User: The target is a DUF2726 domain-containing protein from Vibrio.

Target sequence: MIVVGFGYVFFYPKKKNGRHYTKTSKNYPTSQKPIERKSHLDVVSYSDYSTSKLMNSGEFRLYSLIKRIVEPEYLVFPQVALGEVLSSNTGHQAINAKRVDLMIFNKSGHAVVAVEFNGRGKNGHFQGDYEDRDAIKRLALTKAGVYFLPVEKIEERELRFHLEKAGVLKSKSNQAAMS

Starting binder: MEEERRRARRILAKAIEVLDDYFFGLDPDVTLEDVFEVFDEMVEVLSSMRNSPETEKLLEKASRLMEAVRKSGEITPKEAQAIEALYLELFLLA

Predicted complex (target, then binder):
């Protein structure tokens, strides 16, 4: 992976970057260069960056509506990684990099409802061709006592009913379900 | 083997969807009887296959939970979570 010109030229291929990415050799004499990998500093220094939107418009509408419905008694945050909100002595690596569109938290900071916009999807979610990754994510949430709520349409009255069934809105029976 | 896996996954995906539609009210036309009907179909499909001891154990647990639901006439939040977890485990084992 000794690459002549890696310092300059290879920062240009960011547009088709599938890996950071080059080594070797021998490994022996001090005059021979070891395999060299680009550091994160080198990559960042040569790259351009711009901001992008955290949520698409449908996700933002859903986020805004849920926020209005559940706060201040509950909190809602977008783009939550499961590794930050679930714990496991043995299973962390299986869910570490997985995320949900929105997560509702109680005031103690624990996740209570995971919300996926278009969560049943037109691309075969749970229709026999559903990817194991999505099933694993959902199973981990369910085992942790976090409800998984797929949302297909954004209507306030129906969403309030779904959230009440999940135990987020005030009710003795809803609070018992959450406990 | 591969055909059996697809068949098992299709019925389990349907079972999960029907449970969600009923419990969360995502489809008002879905009834508790629909939940029972798809559960029974799922059991029939999986029982016609060669299953691991783990799959058989999960099927037994799911059947006990569903029988409790039949007796009570409702699915409690805890039951919904437990049934969903069992469906997902069966799906991943298929």
């Amino acid at each position: 992976m000794i690459v002549v010109g890696f310092g300059y030229v290879f920062f240009y291929p960011k547009k088709k970057n599938g890996r950071h990415y080059t080594k070797t050799s021998k490994n022996y004499p001090t005059s021979q260069k070891p395999i060299e990998r680009k550091s994160h500093l080198d990559v960042v220094s040569y790259s351009d960056y711009s901001t992008s939107k955290l949520m698409n418009s449908g996700e933002f509408r859903l986020y805004s509506l849920i926020k209005r419905i559940v706060e201040p008694e509950y909190l809602v945050f977008p783009q939550v990684a499961l590794g930050e909100v679930l714990s496991s002595n043995t299973g962390h690596q299986a869910i570490n990099a997985k995320r949900v569109d929105l997560m509702i938290f109680n005031k103690s900071g624990h996740a209570v409802v995971a919300v996926e916009f278009n969560g049943r999807g037109k691309n075969g979610h749970f229709q026999g061709d559903y990817e194991d990754r999505d099933a694993i994510k959902r199973l981990a949430l369910t085992k942790a006592g976090v409800y998984f709520l797929p949302v297909e349409k954004i209507e306030e009255r129906e969403l309030r009913f779904h959230l009440e069934k999940a135990g987020v809105l005030k009710s003795k029976s809803n609070q018992a379900a959450m406990s | 083997m591969e055909e059996e896996r697809r068949r098992a996954r299709r019925i389990l995906a349907k079972a999960i969807e029907v449970l969600d539609d009923y419990f969360f009210g995502l489809d008002p036309d879905v009834t508790l009887e629909d939940v029972f009907e798809v559960f029974d179909e799922m059991v029939e499909v999986l029982s016609s296959m060669r299953n691991s001891p783990e799959t058989e154990k999960l099927l037994e647990k799911a059947s006990r939970l569903m029988e409790a639901v039949r007796k009570s006439g409702e699915i409690t939040p805890k039951e919904a979570q437990a049934i969903e977890a069992l469906y997902l485990e069966l799906f991943l084992l298929a």

Advisor: All structures and changes in binding described here are computed predictions, not measurements.

User: The first step combines P77V and E89L in the binder's fourth helix. Pro77 grazes the target's Tyr147, and Glu89 rests against its Leu139. What happens?

Advisor: Predicted affinity falls sharply, and no reliable pose emerges. Leucine might seem a natural partner for Leu139, but either mutation could be responsible. The starting design remains the reference.

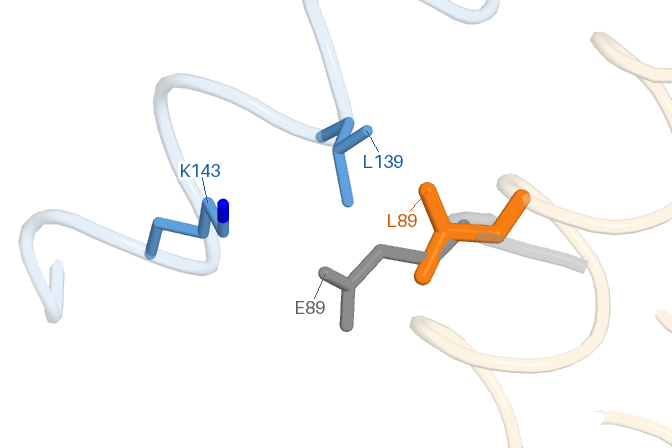
E89L near the target's Leu139 and Lys143, with the old side chain gray, the new one orange and target residues blue. Dashes in these pictures mark polar contacts in a single prediction; a bond that most other predictions lack is treated as absent in the text.

User: What about L88I with L92A? Leu88 lies against the target's Phe126, Ala135, Arg138 and Leu139, and Leu92 against its Asp132, Ala135 and Ile136.

Advisor: This is a far poorer predicted binder, with no dependable placement. Both leucines cover a largely nonpolar face of a target helix, and changing one's branching while shortening the other probably spoils the fit.

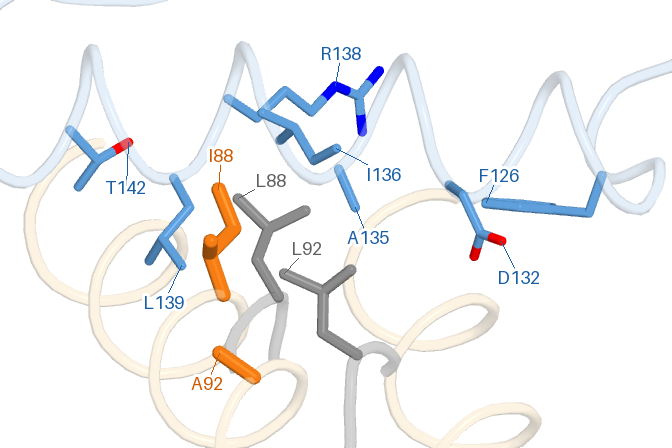
L88I and L92A beside the target's Phe126, Ala135, Ile136, Arg138 and Leu139.

User: Next come F23L and F91A. Phe23, in the binder's first helix, meets the target's Lys165, while Phe91, in the fourth, meets its Ala135.

Advisor: The pair is predicted to be very damaging, leaving the pose uncertain. Losing two rings may remove too much packing surface, though their separate effects are unknown.

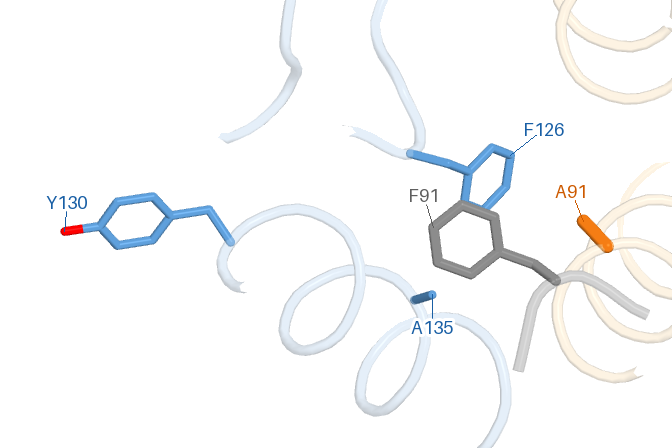
F91A with the target's Phe126, Tyr130 and Ala135.

User: And F24Y? Phe24 sits against the target's Tyr147 and Leu149 and forms a backbone hydrogen bond with its His162.

Advisor: It is predicted to be tolerated, with essentially no change. Tyrosine keeps those contacts, reaches the target's Pro150 and hydrogen-bonds to its Phe148 backbone. Elsewhere the binder's Pro77 gains contact while Ala13, Leu26 and Gln81 lose some, perhaps cancelling the benefit. The reference keeps phenylalanine.

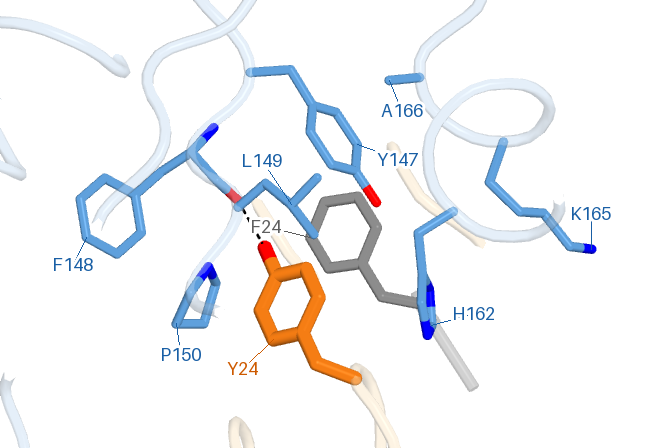
F24Y among the target's Tyr147, Phe148, Leu149, Pro150 and His162.

User: In the first helix, Arg9 touches the target's Gly128 and forms a salt bridge with its Asp132. What does R9N do?

Advisor: It is expected to hurt. Asparagine makes no lasting target contact, presumably because it is too short and lacks the charge to pair with Asp132. Arginine stays.

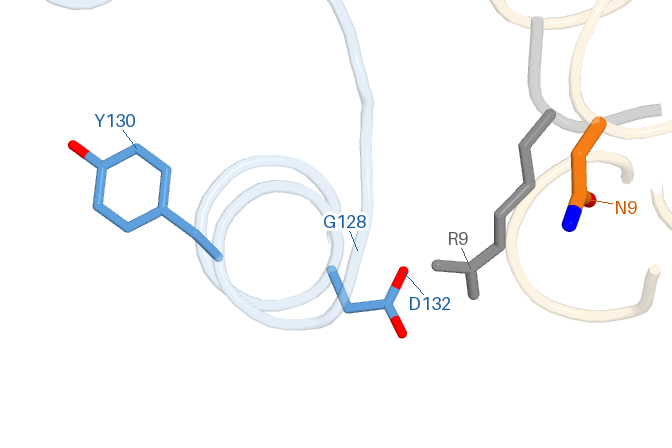
R9N near the target's Gly128, Tyr130 and Asp132.

User: How does A85L fare? Ala85, in the fourth helix, only brushes the target's Leu139 and Thr142.

Advisor: Predicted affinity falls, and the binder cannot be placed with confidence. The gap between the two helices may be too narrow for leucine.

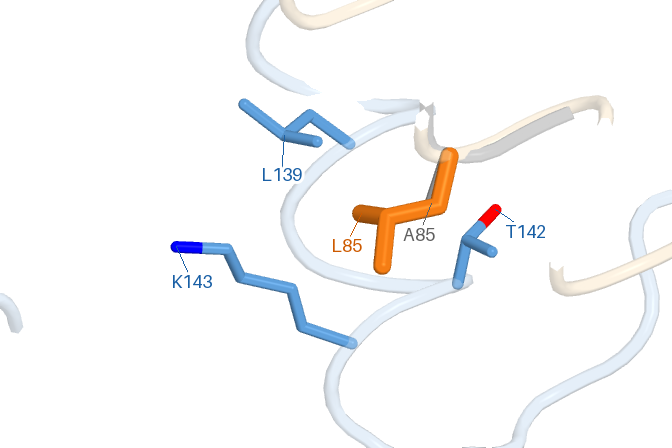
A85L facing the target's Leu139, Thr142 and Lys143.

User: Now A13Q with F91L. The binder's Ala13 contacts Phe126 and Gln127 in a target loop, and its Phe91 contacts the target's Ala135.

Advisor: Together they are predicted to destabilize the complex severely, and no trustworthy pose results. Glutamine might crowd the loop, but this step cannot separate the two mutations.

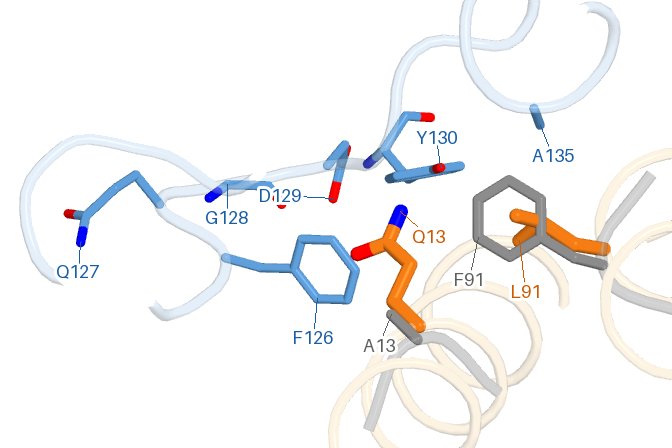
A13Q and F91L with the target's Phe126, Gln127, Tyr130 and Ala135.

User: What about A13S with E17H? Ala13 lies on that same loop, and Glu17, a helical turn along, hardly reaches the target's Arg120 and His125.

Advisor: This is a better predicted binder and becomes the reference. Ser13 nestles against the target's Asp129 and Tyr130, hydrogen-bonding to the Tyr130 backbone. His17 lies against its Phe126 and Tyr130 and bonds to the Gly128 backbone. The binder's Ile16 also gains Tyr130, and its Leu26 shifts from His162 toward Glu152. The pair probably helps by matching both the loop's exposed backbone and its rings.

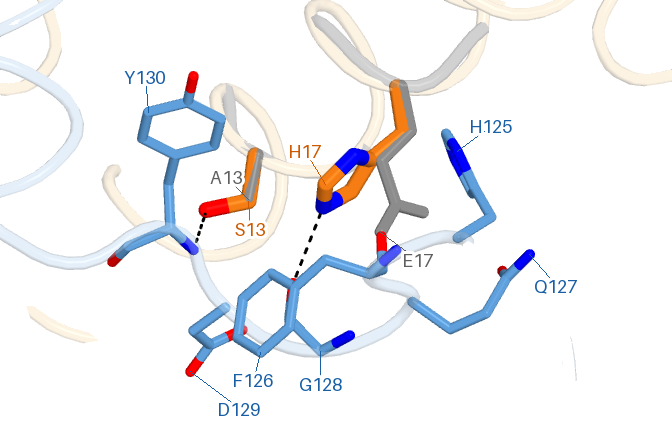
E17H and A13S along the target's loop from His125 to Tyr130, with the old binder overlaid on the new pose.

User: Then D21P and L88M? The binder's Asp21 skims the target's His125, and Leu88 now touches the target's Tyr130, Ala135, Arg138 and Leu139.

Advisor: Predicted affinity drops steeply, without a credible pose. Proline could distort the first helix, and flexible methionine could fill leucine's space less well.

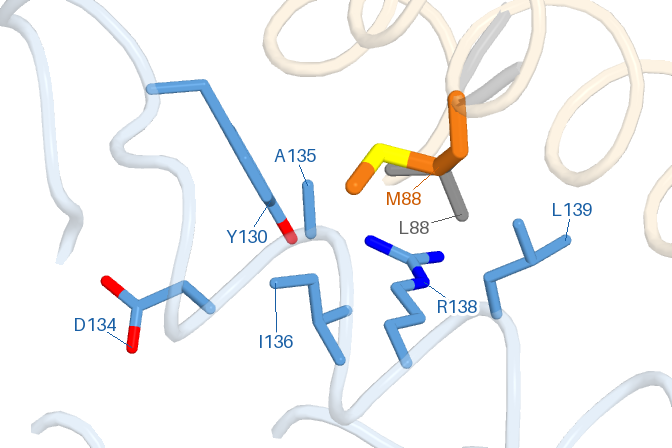
L88M by the target's Tyr130, Ala135, Arg138 and Leu139, with the variant overlaid on the earlier pose.

User: Consider D20N with L26A. Asp20, in the first helix, forms a salt bridge with the target's Arg138, and Leu26, in the following loop, rests on its Pro150 and Glu152.

Advisor: They are expected to hurt badly, and the placement is unresolved. One removes a charge and the other most of a nonpolar side chain, so either loss could matter.

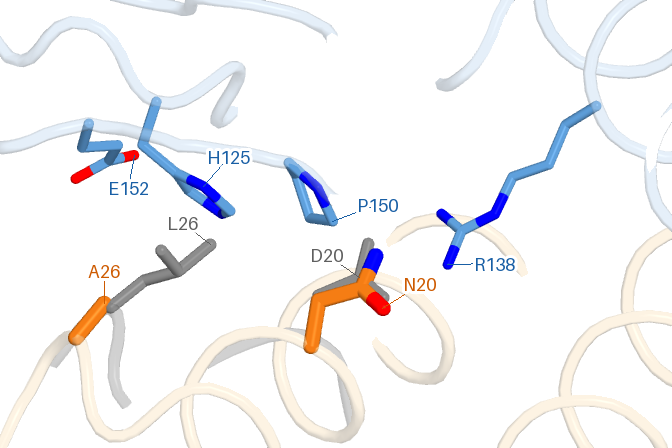
L26A and D20N near the target's Arg138, Pro150 and Glu152, with the variant overlaid on the earlier pose.

User: And S13H with D20Q? Ser13 touches the target's Asp129 and bonds to its Tyr130 backbone, while Asp20 pairs with its Arg138.

Advisor: The result is a much poorer predicted binder with no convincing pose. Histidine may be too bulky so close to the loop, and glutamine cannot make the salt bridge.

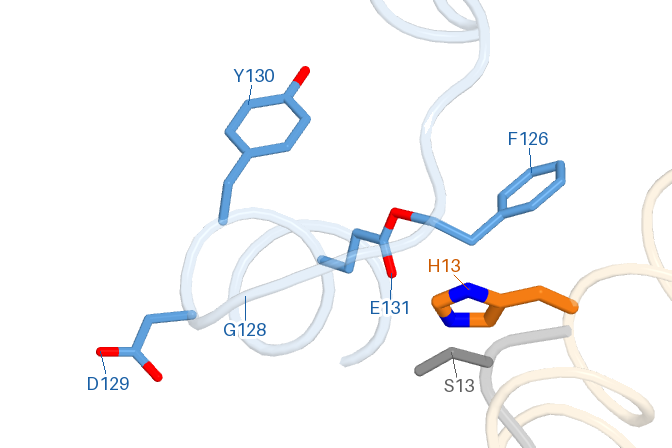
S13H beside the target's Gly128, Asp129 and Tyr130.

User: What does F91L do alone? In the reference, Phe91 contacts the target's Tyr130, Glu131 and Ala135.

Advisor: It is predicted to be advantageous and is carried forward. Leucine touches only Tyr130, so the contacts don't explain the gain. This casts suspicion on A13Q in the earlier pairing, although the background has since changed.

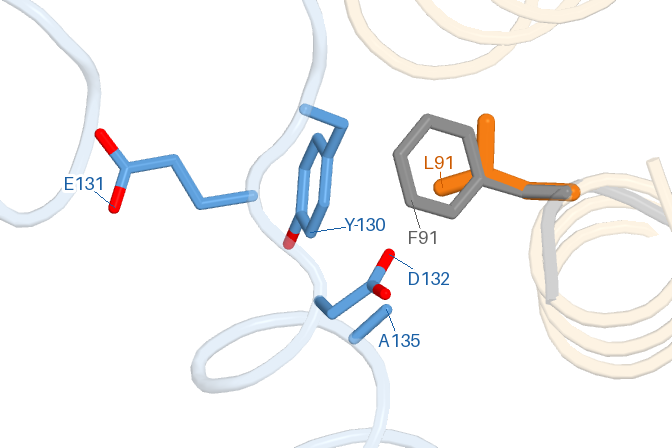
F91L with the target's Tyr130, Glu131 and Ala135.

User: Next are L26F and E84G. Leu26 now touches the target's Arg120, Pro150 and Glu152, and Glu84, in the fourth helix, forms a salt bridge with its Arg138.

Advisor: Predicted affinity rises, and both enter the reference. Phe26 covers the target's Pro150, Val151 and Glu152, while Gly84 makes no stable contact. The binder's Pro77 and Gln81 gain the target's Tyr147 and Phe148, respectively, though its Asp21 loses a salt bridge to Arg120 and its Phe24 leaves Tyr147. Broader packing may outweigh the lost charge pairs, but neither mutation can be credited alone.

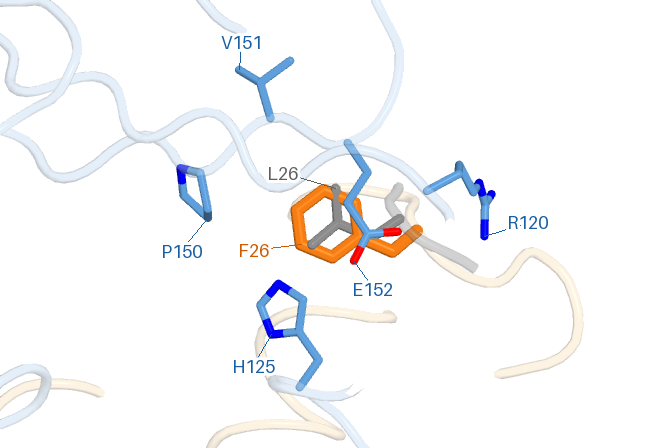
L26F near the target's Arg120, Pro150, Val151 and Glu152.

User: How about H17S with A85N? His17 touches the target's Phe126 and Tyr130 and bonds to its Gly128 backbone, and Ala85 sits against its Thr142.

Advisor: The combination is predicted to be highly damaging. Ser17 retains only Phe126. Asn85 touches the target's Leu139 and hydrogen-bonds to its Thr142, but the binder's Phe26, Pro77 and Gln81 all lose interactions with target strands. Likely causes are a looser hold on the loop, crowding at position 85, or both.

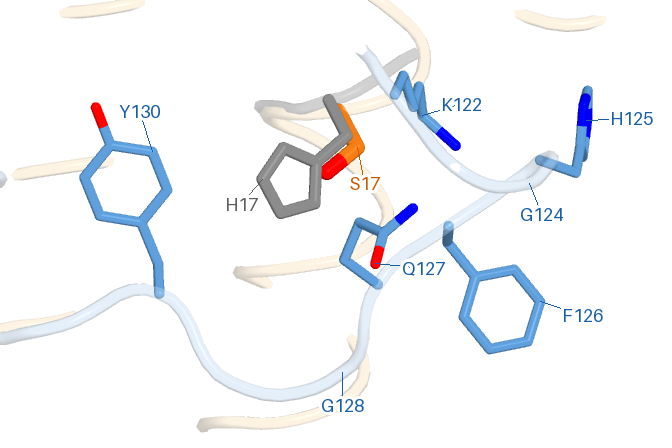
H17S beside the target's Phe126, Gly128 and Tyr130.

User: And D20L with E89A? Asp20 still pairs with the target's Arg138, and Glu89 lies against its Leu139.

Advisor: These are predicted to destabilize the complex greatly, with no reliable pose. Leucine would deprive Arg138 of its remaining acidic partner on the binder, and alanine may lose the Leu139 contact.

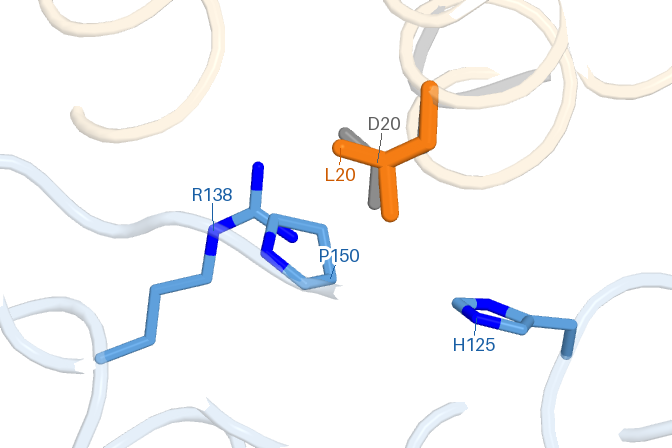
D20L near the target's His125, Arg138 and Pro150, with the variant overlaid on the earlier pose.

User: Which design is best overall?

Advisor: The one carrying A13S, E17H, L26F, E84G and F91L. It is a far better predicted binder than the start, with a confidently modelled interface.

Final sequence: MEEERRRARRILSKAIHVLDDYFFGFDPDVTLEDVFEVFDEMVEVLSSMRNSPETEKLLEKASRLMEAVRKSGEITPKEAQAIGALYLELLLLA

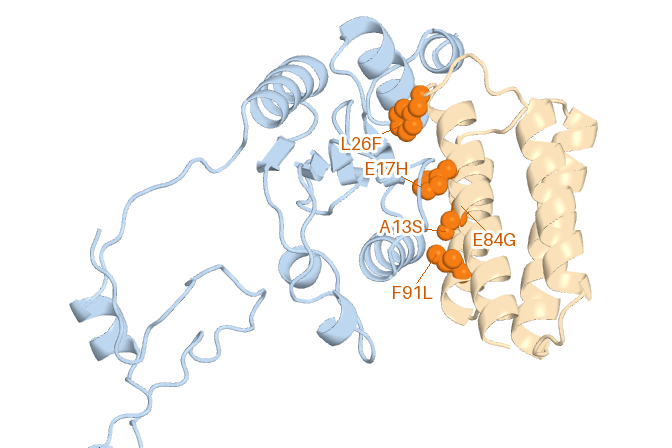
The final complex, with the target pale blue, the binder pale orange and side chains that differ from the start as orange spheres.

User: What does this target want from a binder?

Advisor: The predictions favor a small polar residue at binder position 13 together with histidine at 17, hydrogen-bonding to the target's loop around Tyr130, and leucine over phenylalanine at 91. They favor Arg9 opposite the target's Asp132, and apparently Asp20 opposite its Arg138, whereas Glu84 seems dispensable. Leucines at 88 and 92 suit the target helix around Ala135 and Leu139, and rings at 24 and 26 suit its strand around Pro150.

They disfavor shortening Arg9 or enlarging Ala85. Bulk at 13, an uncharged residue at 20, proline at 21 and replacing the leucines at 88 or 92 also look best avoided, though that evidence comes only from paired mutations.